# An antibody against a charged, helical face of a nucleotidyltransferase

How does an antibody grip a surface where charged side chains lie beside oily ones? Covering a nonpolar patch releases water favorably, but stripping water from a charge has a cost that a polar partner must repay. That was the problem posed by this site, a set of helices and a connecting loop on a nucleotidyltransferase from Pseudomonadota.

The target sequence: MANSDRFDIAHTQYKRALDRLHEVVALDESDIIRDSLIQRFEFTYELAWKCMFYWLRDQGEQVPEMQKPILAAAFRCELIDDPKLWEEIKKQRDETSHTYNEANAVSVSAFVRRMALPEFDHFSQKLATL

The starting antibody Fv, with heavy and light variable domains: VH: QVQLVQSGAEVKKPGASVKVSCKASGYTFTAYRMHWVRQAPGQGLEWMGYILPLTGTTSYHQNFKDRVTMTRDTSISTAYMELSRLRSDDTAVYYCARHFGFRKTRKGGPIWGQGTTVTVSS VL: DIVMSQSPSSLSASVGDRVTITCKSSQSLYSDFWGVTFLAWYQQKPGKSPKLLIYWASRRASGVPDRFSGSGSGTDFTLTISSLQPEDFATYYCQQSLSDYTFGQGTKLEIK

The two are predicted to dock like this:
């Protein structure tokens, strides 16, 4: 019934990471801003699935601490409700692990601004109802 | 109890616009996607798009993207769908639906509004 | 776009009959990533909004009688009503949700 301390900590960190992502998204794009945006996207994404993991564990779900199983379980439990978008978010997160490529970085930055950030805000509101 | 209540029937001429409202109650409006689906007389269901009520972000089906606008007013938990440049084949019942849900601990499917009949005739 | 085809477009049957309705998608609806098949079945009675019957190809939604069952995988799916009741007179739709949302054209079930 009450959320665990682990979930509460992850949720607090997620909200902070999301605020920081909003800060950089609000600025005109440059090489430096784009690099910061991508880093903050990576951190926000990681904290998103950590929130999912701890909440699922609190609900008694037996899920390994791995991104794909956690996302799938979160979807089945209605914690997220756009599987196509979250699959794309994960794909874009994976793209940030490649060696620097300006075209890729520009593409990821555009996706984060247009698609991922609104979904992270939506997810934050969902977490607030838990 | 979760409920979606839509605005009443509309009769429009070709070229006009229609704006259908969908008032939500019984749940956190900003925590769920809101979908719009239509059904022409004697025909099947056609998904039009969704809106994220928290941010206002939308995703439209390609068949509608140049004519549909989905909005919301979070202060009254109400979603809106506006279809412009109406044609006679836009005559349909328009539904709002809260996103498809089937969690282990929450049973049942999407919650649908009662539908809004829009008739487009000269 | 994923095309959904239903068969038959209409059928008549008697109370107590076993009825099957088929649905075929233009591509597999199974997602290895999510571990589900993105196929649902809806029932719609005249003048009413659709009602979910089956999700993930085979899971019965809450409140749906156990005479309704879904089966199939990949691209071929079947809705079965094991013993038709008078209240099952309706139109039935399959729906994919793997890529956007697409409904089949519907199958109208008439009770003799």
């Amino acid at each position: 019934m009450a959320n665990s301390d682990r979930f509460d900590i992850a949720h607090t960190q997620y909200k902070r990471a999301l605020d920081r992502l909003h800060e950089v998204v609000a600025l005109d794009e440059s090489d430096i801003i784009r690099d910061s945006l991508i880093q903050r996207f990576e951190f926000t994404y990681e904290l998103a699935w950590k929130c999912m993991f701890y909440w699922l564990r609190d609900q008694g779900e037996q899920v390994p601490e791995m991104q794909k199983p956690i996302l799938a379980a979160a979807f089945r439990c209605e914690l997220i409700d756009d599987p196509k978008l979250w699959e794309e978010i994960k794909k874009q997160r994976d793209e940030t692990s490649h060696t620097y490529n300006e075209a890729n970085a520009v593409s990821v930055s555009a996706f984060v601004r247009r698609m991922a950030l609104p979904e992270f805000d939506h997810f934050s509101q969902k977490l607030a109802t838990l | 109890q979760v409920q979606l209540v839509q605005s009443g029937a509309e009769v429009k001429k070709p070229g006009a616009s229609v704006k259908v409202s969908c008032k939500a109650s019984g749940y956190t409006f900003t925590a769920y996607r809101m979908h719009w689906v239509r059904q022409a007389p004697g025909q099947g269901l056609e998904w039009m798009g969704y809106i994220l009520p928290l941010t206002g972000t939308t995703s439209y089906h390609q068949n509608f993207k140049d004519r549909v606008t989905m909005t919301r007013d979070t202060s009254i938990s109400t979603a809106y769908m506006e279809l412009s440049r109406l044609r006679s084949d836009d005559t349909a019942v328009y539904y709002c639906a809260r996103h498809f849900g089937f969690r282990k601990t929450r049973k049942g499917g999407p919650i649908w509004g009662q539908g809004t009949t829009v008739t487009v005739s000269s | 776009d994923i095309v959904m085809s239903q068969s038959p477009s209409s059928l008549s049957a008697s109370v107590g009959d076993r009825v099957t309705i088929t649905c075929k998608s233009s591509q597999s609806l199974y997602s290895d990533f999510w571990g589900v098949t993105f196929l649902a079945w809806y029932q719609q009675k005249p003048g009413k909004s659709p009602k979910l019957l089956i999700y993930w190809a085979s899971r019965r939604a809450s409140g749906v009688p156990d005479r309704f069952s879904g089966s199939g995988s990949g691209t071929d799916f079947t809705l079965t009503i094991s013993s038709l009741q008078p209240e099952d007179f309706a139109t039935y739709y399959c729906q994919q949700s793997l890529s956007d949302y697409t409904f089949g054209q519907g199958t109208k079930l008439e009770i003799k």

All structures and binding effects here were computed, not measured. Residues are numbered sequentially along each chain, without an antibody numbering scheme, and those marked heavy or light belong to the binder. Each round compared one swap with the parent, meaning the best design up to that point.

## Round 1: heavy Arg33Asn

Heavy Arg33Asn, in CDR-H1, was predicted to diminish binding sharply. The arginine had formed salt bridges with target Asp81, Asp82 and Glu119. Asparagine is short and neutral, so it probably left that acidic cluster without a countercharge, although the variant could not be placed reliably enough to describe its contacts. The starting design remained the parent.

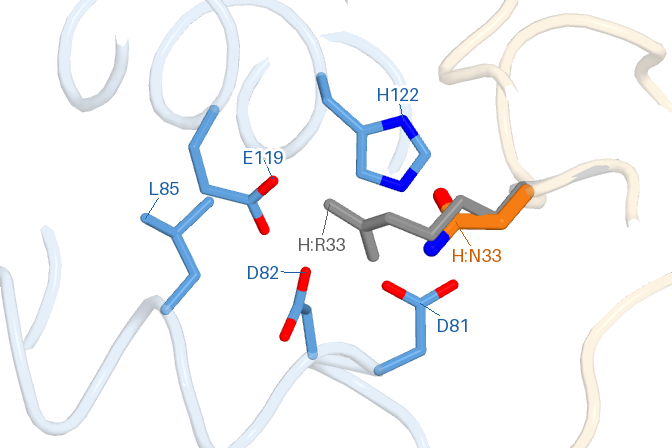
Heavy Arg33Asn is overlaid on the parent's pose, with the old side chain gray, the new one orange, and target Asp81, Asp82, Leu85, Glu119 and His122 blue. In every panel, a dashed line is a polar contact in that particular model; some don't hold up in repeat predictions, and the text doesn't count them.

## Round 2: heavy His99Pro

With heavy His99Pro, in CDR-H3, the modelled interaction got stronger. Histidine had rested against target Asp81, which proline only grazed, while the backbone of heavy Ala31 gained a hydrogen bond to target Lys126. Because proline restricts the backbone, the benefit may have come from the shape of the loop more than from direct contact. This variant became the parent.

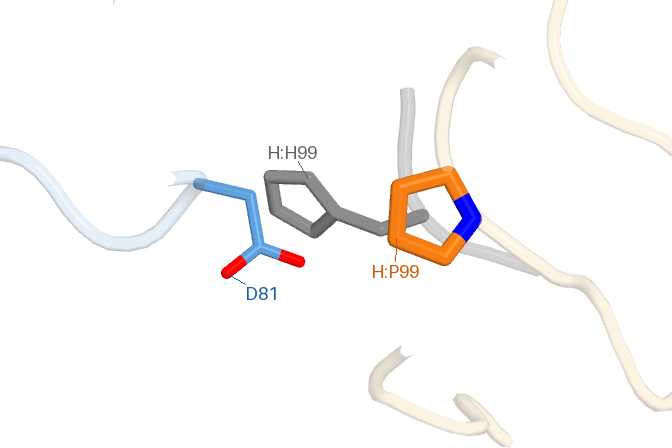
Heavy His99Pro is shown beside target Asp81.

## Round 3: heavy Thr30His

The modelled interaction became much weaker with heavy Thr30His, in CDR-H1. Both side chains lay against target Gln125 and hydrogen-bonded to it. The bond from heavy Ala31 to target Lys126 disappeared, but the contacts did not readily explain so large a drop. Threonine stayed.

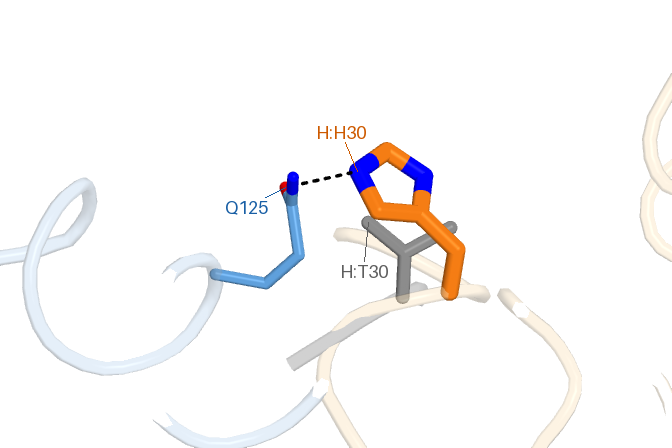
Heavy Thr30His appears next to target Gln125.

## Round 4: light Phe33His

Light Phe33His, in CDR-L1, was predicted to diminish binding and was set aside. Phenylalanine had nestled among target Lys68, Leu71, Glu87 and Lys90, whereas histidine kept only Lys68. Hydrogen bonds from light Trp34 to target Glu87 and from heavy Ala31 to target Lys126 also went. A smaller, more polar ring probably made a poorer cover for the leucine and the hydrocarbon stems of its charged neighbors.

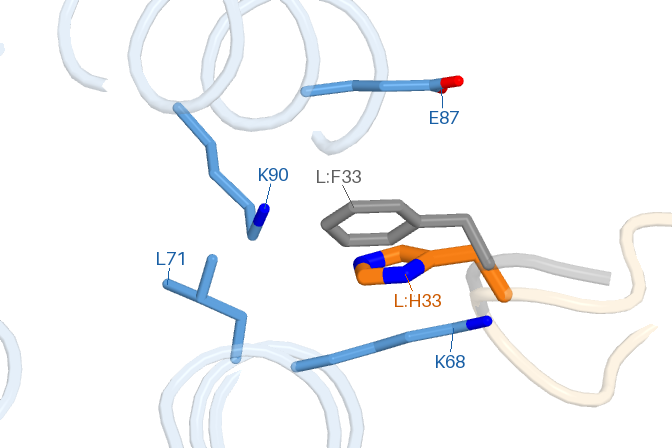
Light Phe33His is drawn among target Lys68, Leu71, Glu87 and Lys90.

## Round 5: heavy Arg33Met

Heavy Arg33Met weakened the modelled interaction, so arginine was retained. Methionine reached target Asp81 but could form no salt bridges. Heavy Leu52 and Thr57 also slipped off target Pro118, and heavy Thr55 off Asp121, although the backbone of heavy Phe102 gained a hydrogen bond to target Glu78. Length without charge appeared insufficient here.

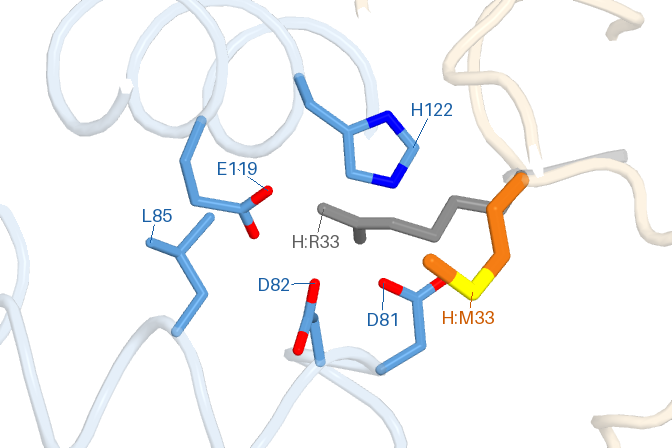
Heavy Arg33Met is shown with target Asp81, Asp82, Leu85, Glu119 and His122.

## Round 6: light Trp34Tyr

The CDR-L1 swap light Trp34Tyr was predicted to boost binding and was carried forward. Tyrosine preserved tryptophan's contacts with target Leu71, Ala72, Phe75 and Pro83, along with a hydrogen bond from its own backbone to Arg76. It gave up packing against Ile80, Trp86 and Glu87. In place of tryptophan's hydrogen bond to Glu87, it bonded to the target backbone at Pro83 and Glu87.

Elsewhere, heavy Arg33 added a backbone hydrogen bond to target Asp81. A well-placed hydroxyl may have been worth more than the surface of the larger ring.

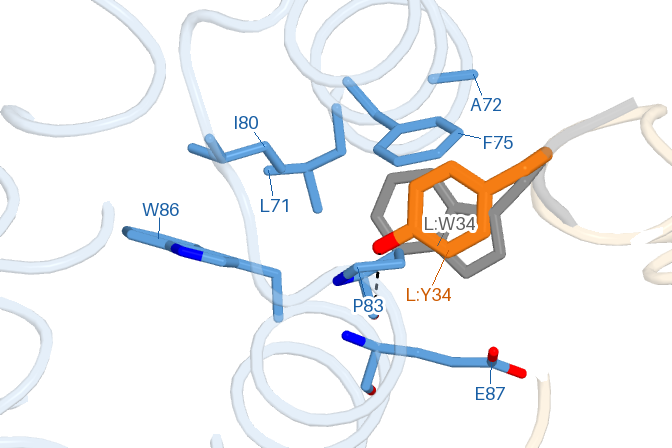
Light Trp34Tyr is drawn amid target Leu71, Ala72, Phe75, Ile80, Pro83, Trp86 and Glu87.

## Round 7: heavy Phe100Gly

Predicted binding was essentially unchanged by heavy Phe100Gly, in CDR-H3. The ring had lain against target Phe75, Glu78 and Asp81, while glycine merely brushed Glu78. Heavy Lys107 picked up contact with that glutamate, and heavy Arg33 lost its backbone bond to Asp81. Either the ring contributed little or the lysine compensated. The parent was kept.

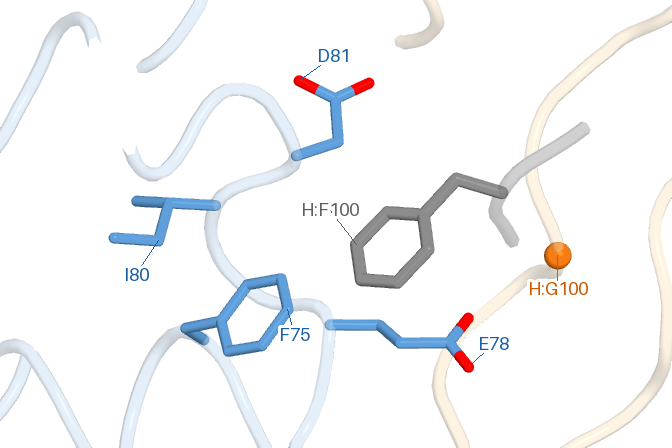
Heavy Phe100Gly appears with target Phe75, Glu78, Ile80 and Asp81.

## Round 8: light Leu98Tyr

Light Leu98Tyr, in CDR-L3, left the modelled interaction about level and was not adopted. Both residues only skimmed target Lys84, suggesting a peripheral position where a ring had little to cover. Light Ser99 lost its hydrogen bond to that lysine at no evident net cost.

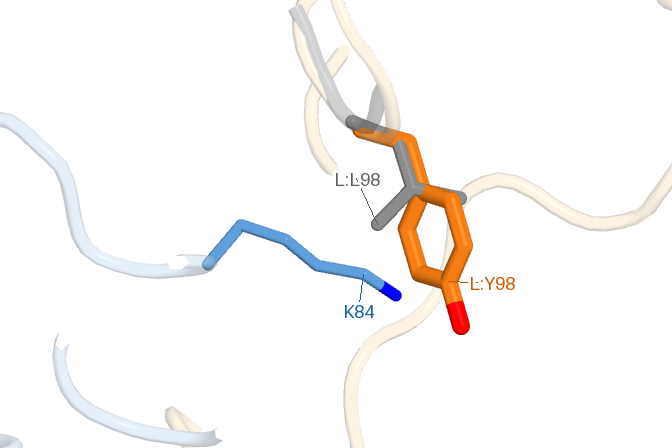
Light Leu98Tyr is shown near target Lys84.

## Round 9: heavy Phe100Trp

Heavy Phe100Trp made no appreciable difference to predicted binding. Despite its size, tryptophan retained only target Glu78, losing Phe75 and Asp81. With glycine and tryptophan both tolerated, this side chain seemed to carry little of the interface. Phenylalanine remained.

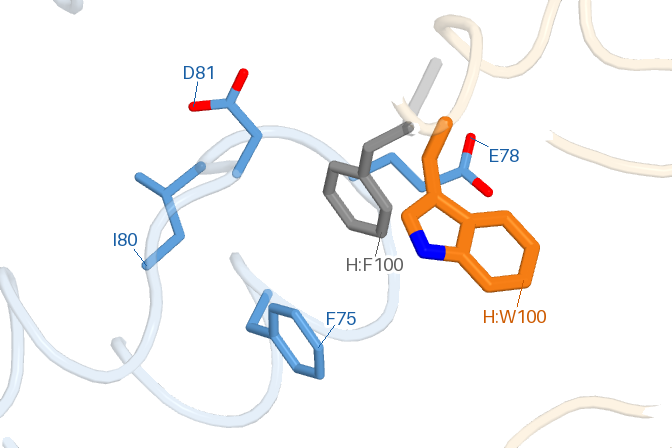
Heavy Phe100Trp is drawn beside target Phe75, Glu78, Ile80 and Asp81.

## Round 10: heavy Arg33Tyr

With heavy Arg33Tyr, the modelled interaction got far weaker, and the parent stood. Tyrosine touched target Asp81, Asp82 and His122 and hydrogen-bonded to Asp82, but the salt bridges were gone. Heavy Tyr50 lost its own bond to Asp82, and heavy Leu52 and Thr57 left target Pro118. New contacts from heavy Ala31 and Leu54 to His122 did not make up the difference. The rigid, neutral ring probably disturbed its neighbors as well as leaving the acids unpaired.

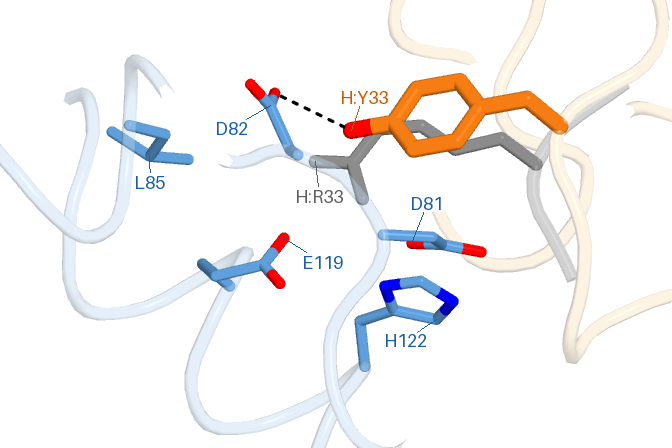
Heavy Arg33Tyr appears among target Asp81, Asp82, Leu85, Glu119 and His122.

## Round 11: heavy Leu54Phe

Heavy Leu54Phe, in CDR-H2, was predicted to boost binding and entered the parent. Like leucine, phenylalanine leaned on target Asp121 and Gln125. Farther away, heavy Tyr32 gained a hydrogen bond to target Lys126, and heavy Phe102 traded packing against target Leu79, Lys126 and Leu130 for a backbone hydrogen bond to Glu78. The gain may have reflected this wider adjustment, since the local partners did not explain it.

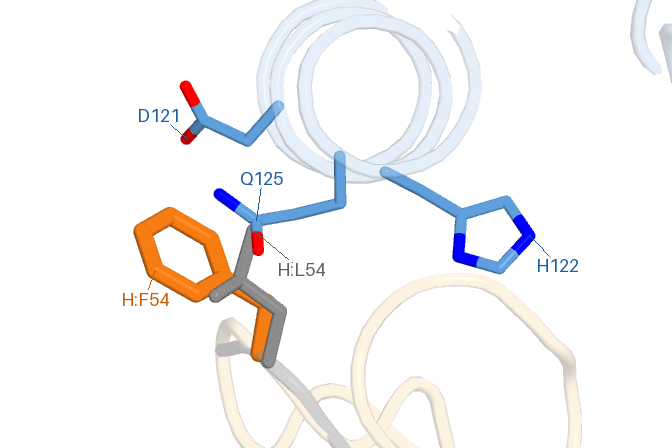
Heavy Leu54Phe is shown with target Asp121, His122 and Gln125.

## Round 12: heavy Phe54Val

The modelled interaction held roughly steady with heavy Phe54Val. Valine kept target Asp121 and Gln125 and added His122, while heavy Phe100 lost contact with target Phe75. An aromatic ring thus seemed unnecessary, and size alone could not account for the advantage over leucine. The parent kept phenylalanine.

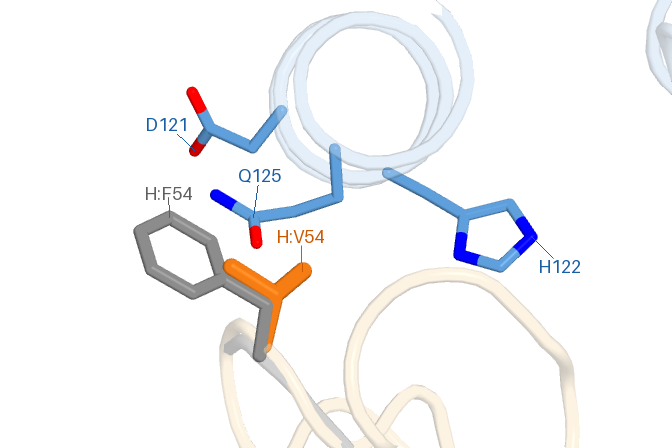
Heavy Phe54Val is drawn against target Asp121, His122 and Gln125.

## Round 13: heavy Arg33Ser

Heavy Arg33Ser was predicted to diminish binding and was dropped. Serine scarcely reached target Asp81 and His122, forfeiting arginine's salt bridges and backbone hydrogen bond. The bond between heavy Tyr32 and target Lys126 vanished too. Once again, the missing positive charge was the likeliest cause.

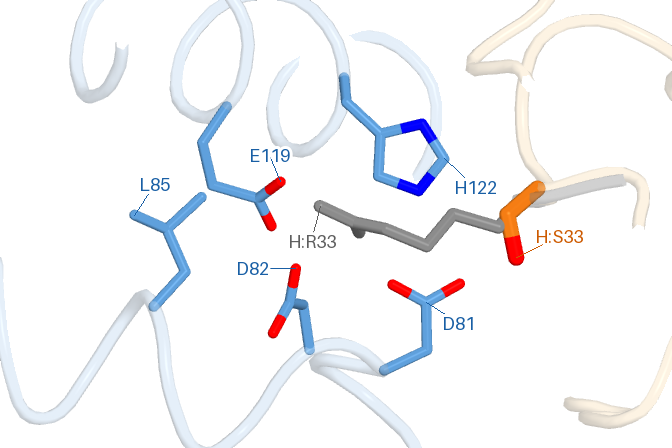
Heavy Arg33Ser is shown alongside target Asp81, Asp82, Leu85, Glu119 and His122.

## Round 14: heavy Thr55Lys

After heavy Thr55Lys, in CDR-H2, predicted binding stayed about the same. Lysine maintained threonine's contact with target Asp121 and added a salt bridge to it. The cost of dehydrating and ordering a flexible side chain may have cancelled the attraction. The swap was not carried forward.

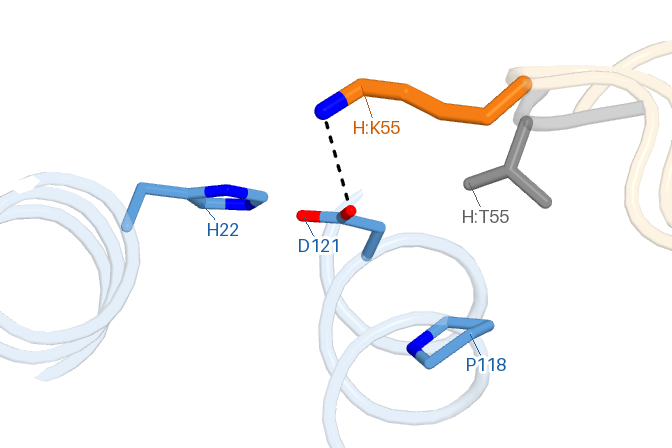
Heavy Thr55Lys appears with target His22, Pro118 and Asp121.

## Heavy Leu54Phe/His99Pro with light Trp34Tyr

The best design of the series was the one from round 11, whose modelled interaction was far stronger than that of the starting antibody.

Its sequences: VH: QVQLVQSGAEVKKPGASVKVSCKASGYTFTAYRMHWVRQAPGQGLEWMGYILPFTGTTSYHQNFKDRVTMTRDTSISTAYMELSRLRSDDTAVYYCARPFGFRKTRKGGPIWGQGTTVTVSS VL: DIVMSQSPSSLSASVGDRVTITCKSSQSLYSDFYGVTFLAWYQQKPGKSPKLLIYWASRRASGVPDRFSGSGSGTDFTLTISSLQPEDFATYYCQQSLSDYTFGQGTKLEIK

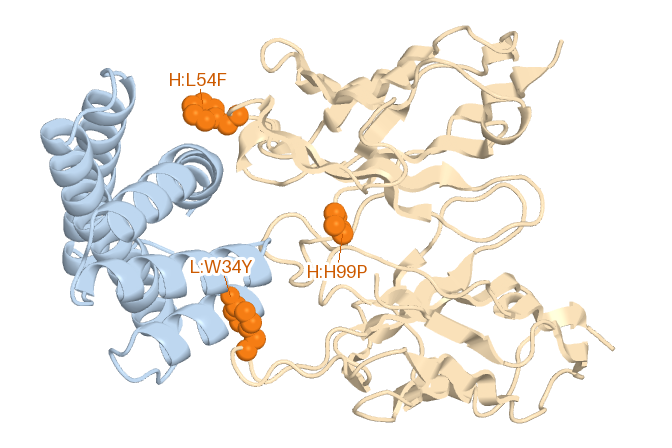
The whole final complex is shown with the target pale blue, the binder pale orange, and heavy Leu54Phe/His99Pro and light Trp34Tyr as orange spheres.

So what did this target want from a binder? The predictions favored arginine at heavy 33, a long, positive side chain facing target Asp81, Asp82 and Glu119. Around target Leu71 they favored aromatics: phenylalanine at light 33 for nonpolar cover, and tyrosine at light 34 to combine packing with hydrogen bonds to the target backbone. They also preferred proline at heavy 99 and phenylalanine at heavy 54, where valine did about as well.

The swaps to avoid, by the same predictions, were neutral residues at heavy 33 and histidine at heavy 30 or light 33. Extra bulk at heavy 100 or light 98 brought no clear benefit, and neither did an added salt bridge at heavy 55. Among the positions tested, positive charge counted most where the target's acids clustered.